The starting design was a 118-residue nanobody set against a transposon-transfer assisting family protein from Eubacteriales, with all three CDR loops touching the target. The structures and binding effects described here are plausible, but all were computed and none measured.

Target sequence: MMFTVEEMNLIRAMDHTCRRMAIFDIKTSIPNIEDHELKELCEKALKKISAMTDADFAAIDFAVYEEVEENE

Starting nanobody: EVQLLESGGGEVQPGGSLRLSCAASGFTFSIFTWHWYRQAPGKQREWVSTITGTGRTSYAESVKGRFTISRDNAKNTLYLQMSSLRAEDTAVYYCARRGLLGFARFVWGQGTLVTVKP

The predicted pose of the binder on its target:
């Protein structure tokens, strides 16, 4: 399952310990989200995460989408 | 845009305690994983502690048993309770969250200085 950059950034910014935890974090947060764009992003990510297996989620290399920032 | 403001730093004797706060403005606080980092003079910024949106916590080995991270989602505030402070804990402490736009970089606060006097 391919995630967009924004979806990947969201997943990295929340509990992504495992697929079930990611689903739990998103589902419990959506009712309290007022920002329509953030809510829509969460719903899109939830749909993709829900459509994969636990093993597929565990195999995601979040470091591939992480940019190395220069020292500042 | 998210703005982060740390407070609670100061001077303390070895063995003392401080509680740091990080007030977050902007988007919903509760979904996000929040971090504390610190940077001692002449050293790289290092990870201290993390609390997830689901309430799971983790700590750097150097602070386990002495520091406690917590969050108050109603107040959009992240806390770091520091106890049994040591000289090596002297640093500027930052709260942080991963950014959502473009680059997958952290959003940082301005920092609050903790000085543990020998």
């Amino acid at each position: 399952m391919m995630f967009t950059v924004e979806e990947m950034n969201l997943i990295r910014a929340m509990d992504h310990t495992c697929r079930r935890m990611a689903i739990f974090d998103i589902k419990t947060s959506i009712p309290n989200i007022e920002d329509h764009e953030l809510k829509e992003l969460c719903e899109k990510a939830l749909k993709k995460i829900s459509a994969m297996t636990d093993a597929d989620f565990a195999a995601i290399d979040f470091a591939v989408y992480e940019e190395v920032e220069e020292n500042e | 845009e998210v703005q982060l403001l740390e407070s609670g730093g100061g001077e303390v004797q070895p063995g003392g305690s401080l509680r740091l706060s990080c007030a977050a403005s902007g988007f919903t606080f509760s979904i996000f994983t929040w971090h504390w980092y610190r940077q001692a003079p002449g050293k790289q910024r290092e990870w201290v502690s993390t609390i997830t949106g689901t309430g799971r916590t983790s700590y750097a080995e150097s602070v386990k048993g002495r520091f406690t991270i917590s969050r108050d989602n109603a107040k959009n505030t992240l806390y770091l309770q520091m106890s049994s402070l040591r000289a090596e804990d002297t640093a500027v402490y930052y709260c942080a969250r991963r950014g959502l736009l473009g680059f997958a970089r952290f959003v940082w606060g301005q920092g609050t200085l903790v000085t543990v006097k020998p």

Residues are numbered sequentially along each chain, not by an antibody scheme. In CDR1, Ile31 lay against target Met14 and Ser29, while Thr33 made a backbone hydrogen bond to target Ala13. In CDR2, Thr52 and Thr54 hydrogen-bonded to target Asp15, and Arg56 to target Thr17. CDR3 rested Arg98 on target Arg12 and Ala13 and held target Asn9 through its backbone. Each variant was made from, and compared with, the best design so far, called the parent.

F32I/T54M scored below the starting design. Phe32 had covered target Ala13, and Thr54 had nestled among target Asp15, Met21, Phe24 and Asp25. Methionine lacks threonine's hydroxyl and needs more room, but the variant could not be placed reliably enough to show the cause.

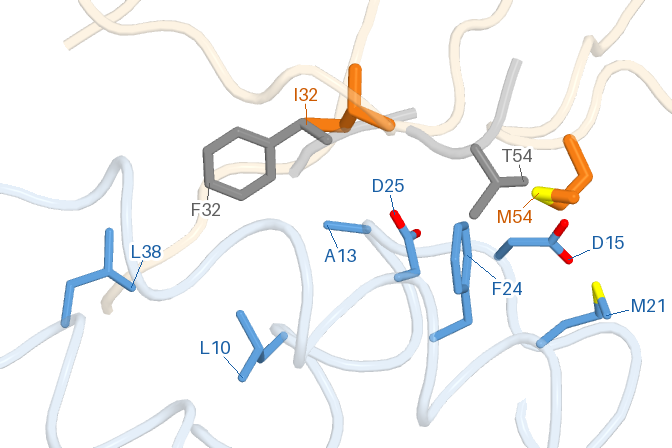
F32I/T54M near target Ala13, Asp15 and Phe24, with old side chains gray, new ones orange and target residues blue. These views use one predicted model apiece and draw its polar contacts as dashes; only those that persist from model to model count as bonds in the text.

L101Y/F103D gave a large predicted gain and became the parent. Position 101 only grazed target Asn9 before and after, and Asp103 gave up phenylalanine's packing on target Glu67. The nanobody shifted, bringing its Ile31 onto target Ile33 and Leu38 and its Arg56 into a salt bridge with target Asp15. The benefit may have come from this reseating, since neither new side chain made much contact.

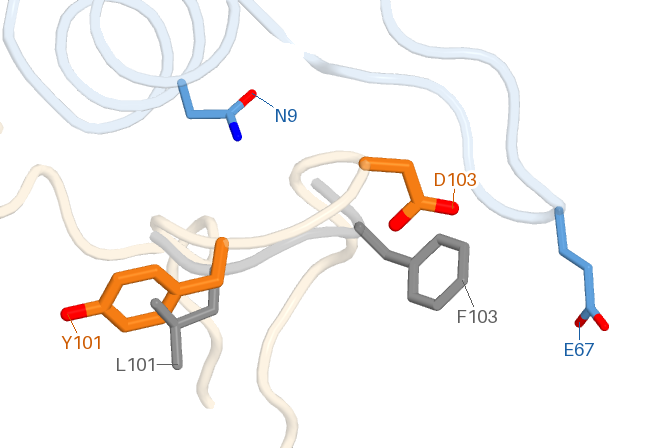
L101Y/F103D with target Asn9 and Glu67.

G99Q/F106P fell far below the new parent. Gly99 had brushed target Asn9 and Phe106 had leaned on target Glu66; their replacements had no dependable placement. Removing a glycine and adding a proline both restrict the backbone, which may have distorted CDR3.

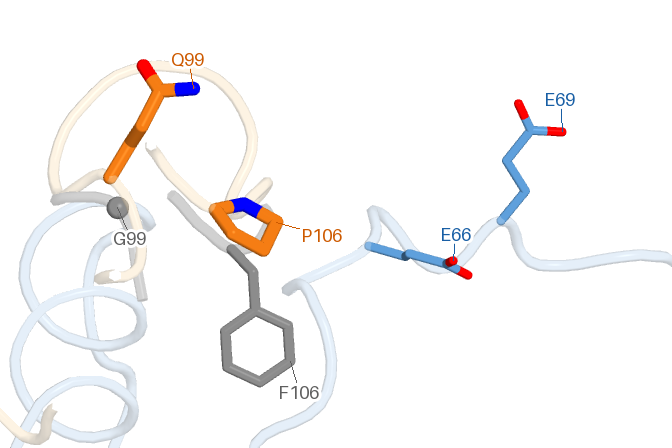
G99Q/F106P with target Glu66 and Glu69.

R98K/Y101M underperformed in silico. In a shifted complex, Lys98 still lay on target Arg12 and Ala13 and bonded to the backbone of Tyr65, but lacked arginine's salt bridge to Glu66 and packing on Val64. Met101 stayed as peripheral as the tyrosine, so the lost arginine seems the likelier cause.

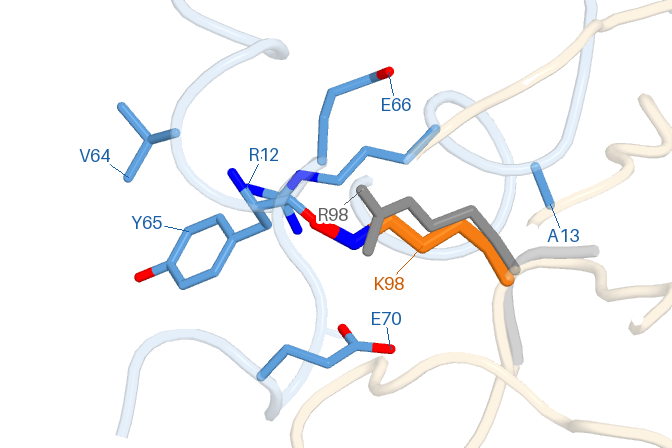
R98K among target Arg12, Val64, Tyr65 and Glu66.

T28E/G53F was predicted to destabilize the complex severely, and its geometry was uncertain. Thr28 had only skimmed target Leu38, and Gly53 target Asp25. A phenyl ring may simply not fit where glycine sat.

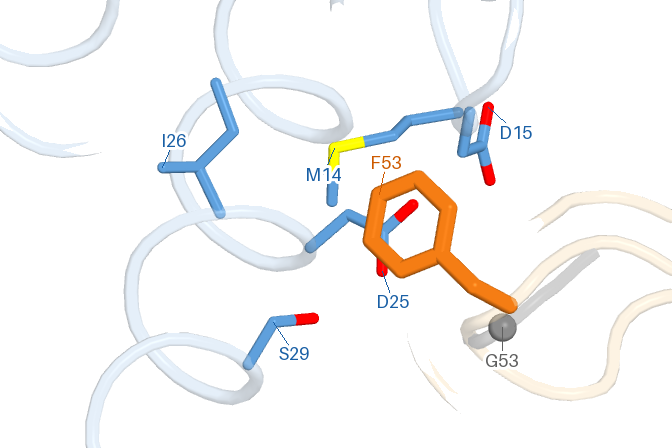
G53F overlaid on the parent complex, near target Met14, Asp25 and Ser29.

I31L/T33W brought a large predicted loss, with no clear binding mode. Ile31 had fitted against target Ser29, Ile33 and Leu38, while Thr33 had hugged the target backbone at Ala13 and Met14. Such a close approach probably leaves little space for tryptophan, though leucine's different branching could also matter.

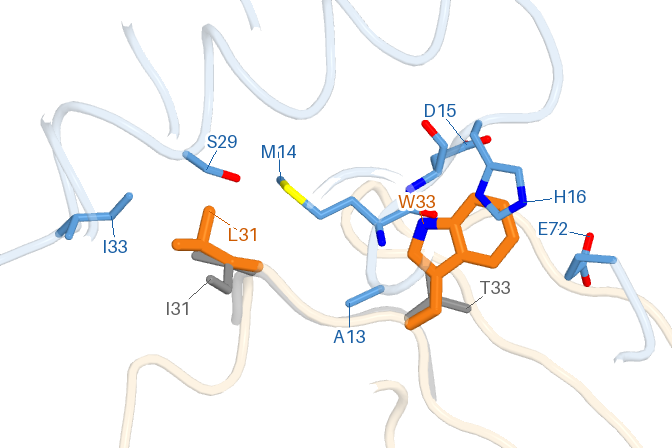
I31L/T33W overlaid on the parent complex, near target Ala13, Met14 and Ile33.

R56K/A104F scored far below the parent and found no convincing fit. Arg56 had bridged to target Asp15 and Glu72 and bonded to Thr17, a network that lysine's single amino group would struggle to reproduce. Phenylalanine may also have crowded target Asn9, where Ala104 had rested.

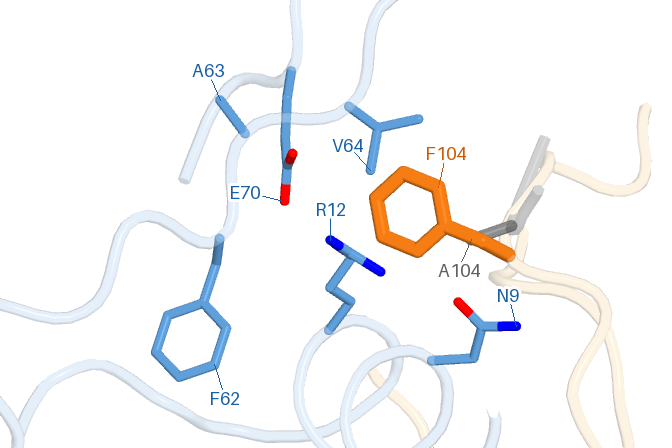
A104F overlaid on the parent complex, near target Asn9, Arg12 and Val64.

R56N/A104S was a predicted loss. Neutral Asn56 hydrogen-bonded to target Asp15 but surrendered both salt bridges and the Thr17 contact, and Ser104 only brushed target Asn9 and Arg12. The nanobody also moved, losing the bond from Thr33 to target Met14 and the packing of Arg98 on target Val64.

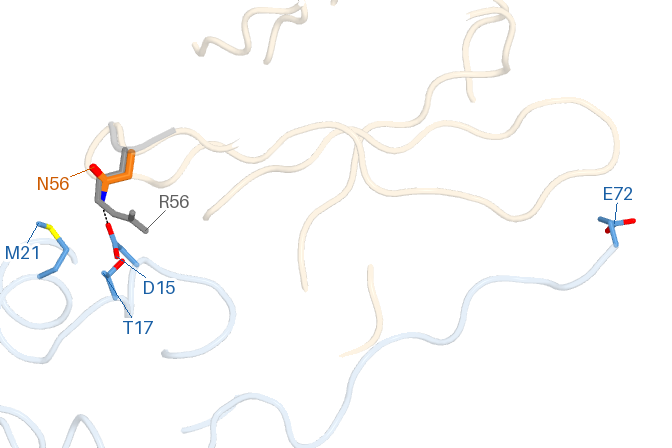
R56N with target Asp15, Thr17 and Glu72.

A104G/R105S scored about level with the parent and was not kept. Gly104 loosened the contact with target Asn9, and Ser105, like the arginine, hardly reached the target's acidic loop. Binder Arg98 left target Val64 and came close to the like charge of Arg12, apparently at little net cost.

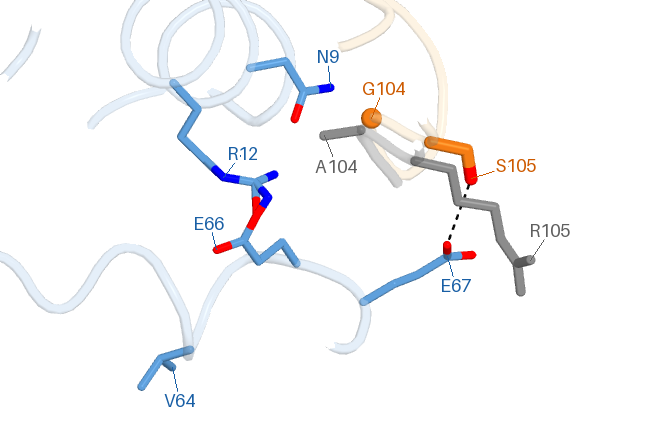
A104G/R105S with target Asn9, Glu66 and Glu67.

T50R/A104L underperformed in silico. Arg50 formed a salt bridge with target Glu72 where threonine had made no lasting contact, but Leu104 abandoned target Asn9. Binder Ile31 lost target Leu38, and Arg98 traded target Val64 for Tyr65. The added charge pair seemingly did not repay the disturbed packing.

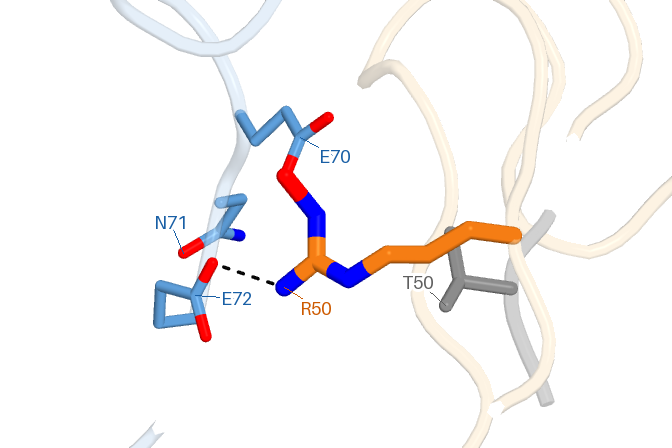
T50R with target Glu70, Asn71 and Glu72.

For T52R/R98W, the predicted loss was large. Arg52 still touched target Asp15 but without threonine's hydrogen bond. Trp98 kept arginine's packing partners and added target Asn9, yet could not form the Glu66 salt bridge. The nanobody shifted, pulling Thr54 off target Phe24. Extra surface at position 98 may be a poor substitute for charge.

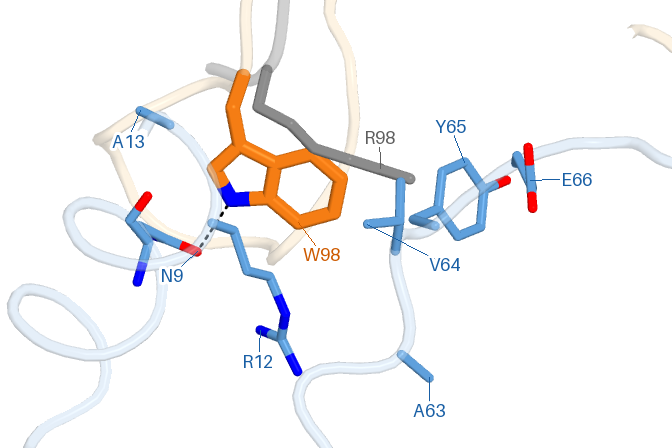
R98W among target Asn9, Arg12, Val64 and Glu66.

I31V/R98K scored below the parent. The shorter Val31 settled on target Met14 instead of Ser29, Ile33 and Leu38. Lys98 again missed target Glu66 and Val64, and sat near the positive Arg12, suggesting that arginine's reach matters as well as its charge.

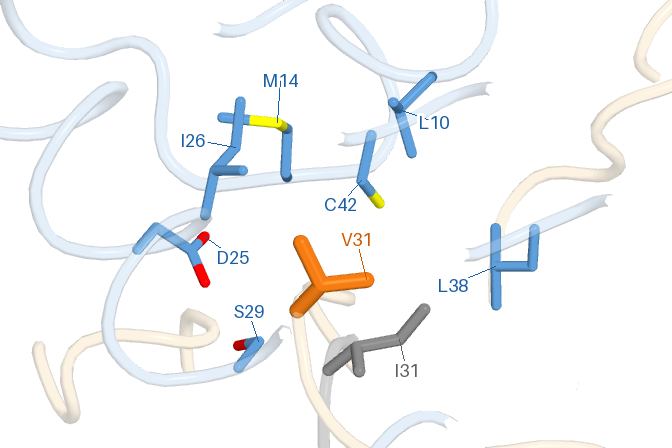
I31V with target Met14, Ser29 and Leu38.

F32V/R56K was predicted to destabilize the complex greatly, leaving no trustworthy structure. Valine removed the ring that had covered target Ala13, and lysine replaced the arginine linking target Asp15, Thr17 and Glu72. Both variants carrying R56K fared badly, although neither tested it alone.

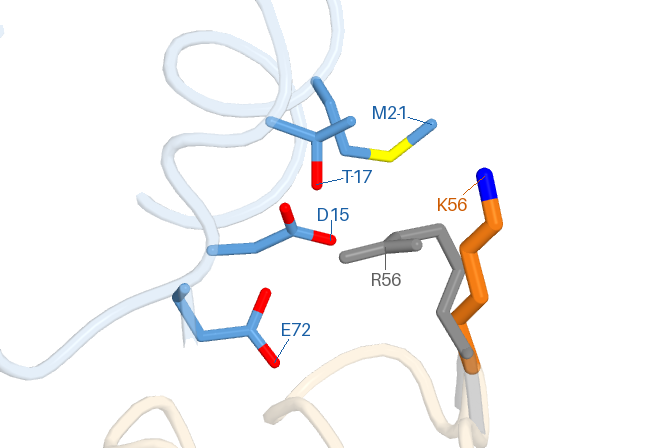
R56K overlaid on the parent complex, near target Asp15, Thr17 and Glu72.

T52Y/Y101H outperformed the parent in silico and replaced it. Tyr52 lay against target Asp15 without threonine's hydrogen bond, while His101 remained at the fringe of target Asn9. Binder Thr28 gained packing on target Ile33, but Thr33 and Thr54 each lost a hydrogen bond, and Thr54 left target Met21. The contacts do not readily explain the gain.

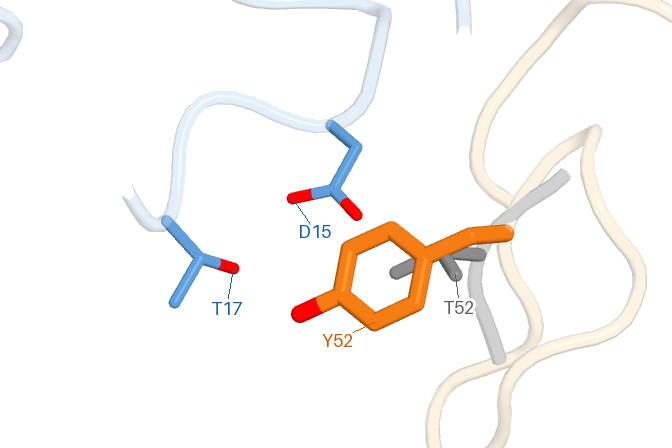
T52Y beside target Asp15 and Thr17.

R56T/G102L scored far below this parent and could not be positioned with confidence. Threonine cannot supply the salt bridge Arg56 had made to target Asp15, and may be too short to reach Thr17. Gly102 had bonded to target Asn9 through its backbone, in a conformation that leucine might disfavor.

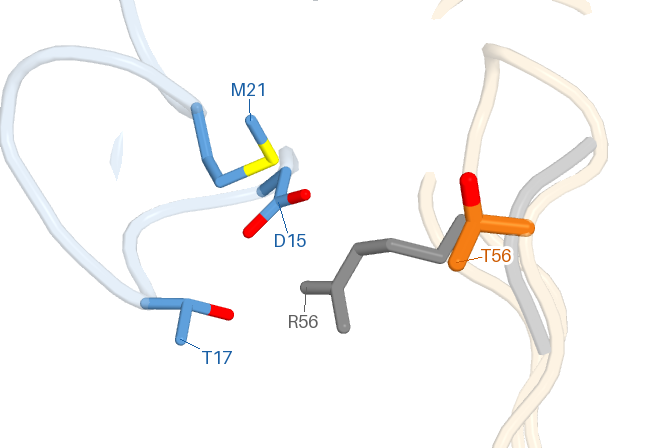
R56T overlaid on the parent complex, near target Asp15, Thr17 and Met21.

W34M/H101Y was predicted to stabilize the complex and was carried forward. Where histidine had grazed target Asn9, the restored Tyr101 packed against target Glu6 and Glu37. Binder Phe32 reached target Leu38 and Leu100 settled on target Asn9 and Leu10, while Thr28 lost its packing and Gly102 its hydrogen bond. Neither residue at position 34 steadily touched the target. Because Tyr101 had been peripheral in an earlier parent, Met34 may have helped indirectly by letting the loops rearrange.

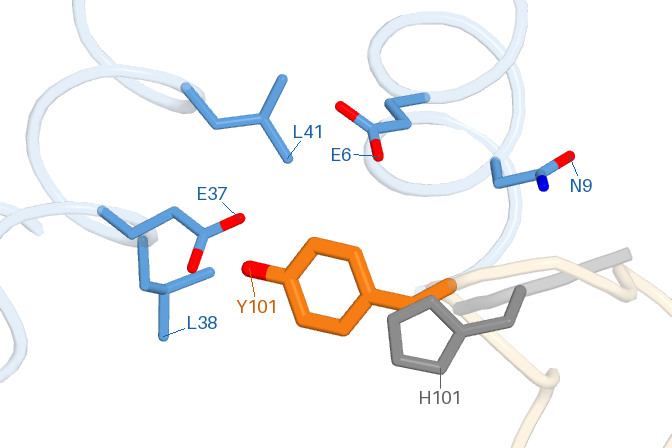
H101Y with target Glu6, Asn9 and Glu37.

T54S/R105G produced a large predicted loss. Thr54 had packed on target Phe24 and Asp25, and Arg105 by now lay along target Glu66 with a salt bridge to Glu67. Neither smaller residue held a contact, and binder Arg98 and Ala104 both left target Val64. Removing Arg105 had been tolerated earlier, perhaps because it was then scarcely engaged.

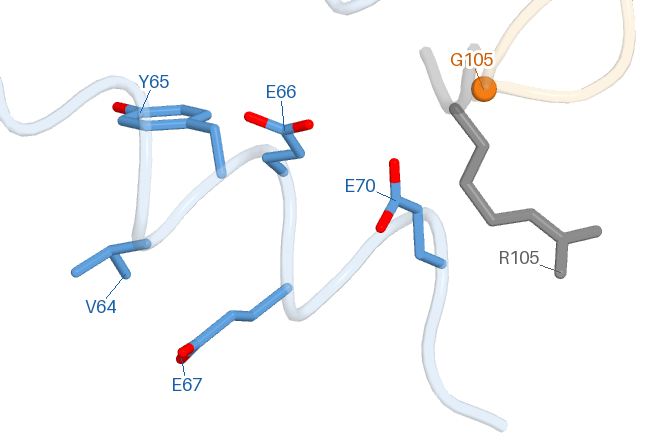
R105G with target Val64, Glu66 and Glu67.

I31R/D103T underperformed badly in silico, with no well-defined complex. Asp103 had made only glancing contact with target Asn9, so suspicion falls on placing a charge at position 31, against the target's hydrophobic Ile33 and Leu38.

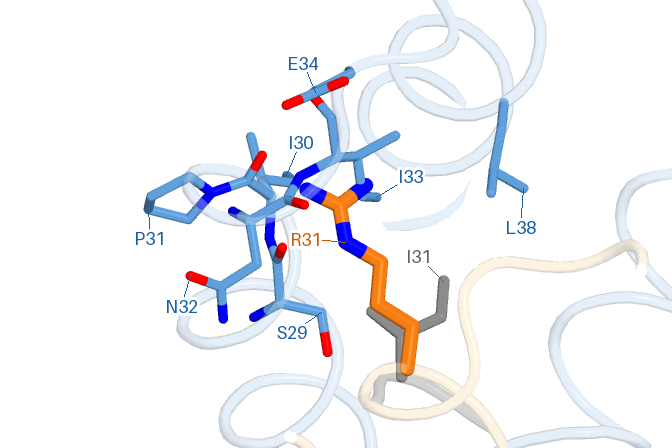
I31R overlaid on the parent complex, near target Ser29, Ile33 and Leu38.

I31R/F106I scored far below the parent, and its arrangement was also unresolved. Phe106 had barely reached target Glu66, which again points to the loss of Ile31 from its nonpolar patch, though an effect on CDR3's shape remains possible.

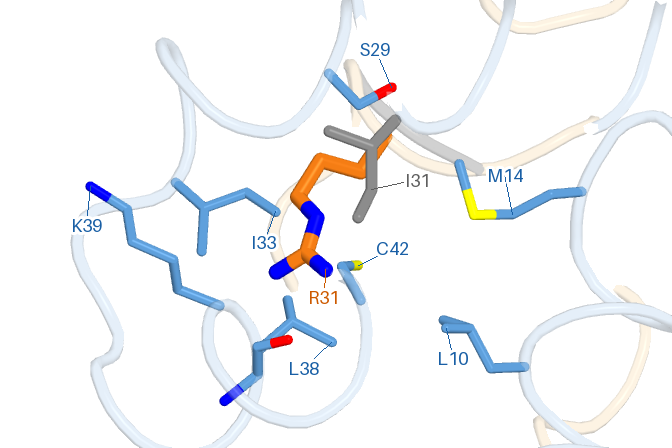
I31R overlaid on the parent complex, near target Leu10, Met14 and Leu38.

The best design overall was the one made by W34M/H101Y. It differed from the start by W34M/T52Y/L101Y/F103D, scored far above it and had a confidently predicted interface.

Final nanobody: EVQLLESGGGEVQPGGSLRLSCAASGFTFSIFTMHWYRQAPGKQREWVSTIYGTGRTSYAESVKGRFTISRDNAKNTLYLQMSSLRAEDTAVYYCARRGLYGDARFVWGQGTLVTVKP

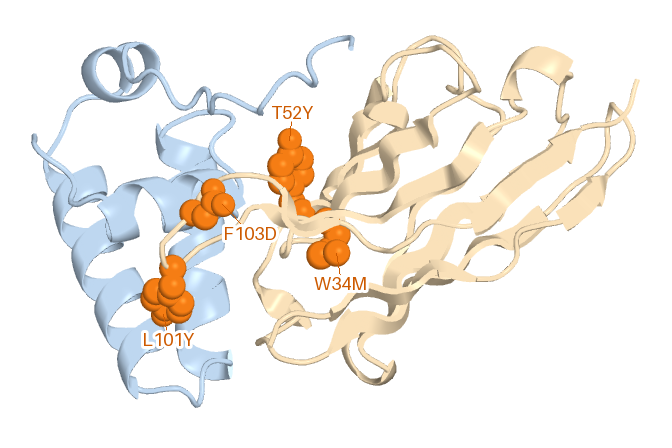
The final complex, with the target pale blue, the nanobody pale orange and side chains that differ from the start as orange spheres.

The predictions favor a binder that meets this target's hydrophobic patches closely and its acidic loops with arginine, though the mutations came in pairs, so each preference is an inference. In CDR1, they favor Ile31 on target Ser29, Ile33 and Leu38, an aromatic Phe32 over target Ala13, and a compact Thr33 against the target backbone. In CDR2, they favor Tyr52 on target Asp15, Thr54 on target Phe24 and Asp25, and Arg56 spanning target Asp15 and Thr17. In CDR3, they favor Arg98 and Arg105 paired with target Glu66 and Glu67, Leu100 on target Leu10 and Leu41, and Tyr101 on target Glu6 and Glu37. Binder Met34 and Asp103 accompanied predicted gains despite little or no direct contact. The changes to avoid appear to be charge at position 31, bulk at 33, 53, 102 or 104, a stiffened CDR3 backbone, and replacement of Arg56 or Arg98, even by lysine.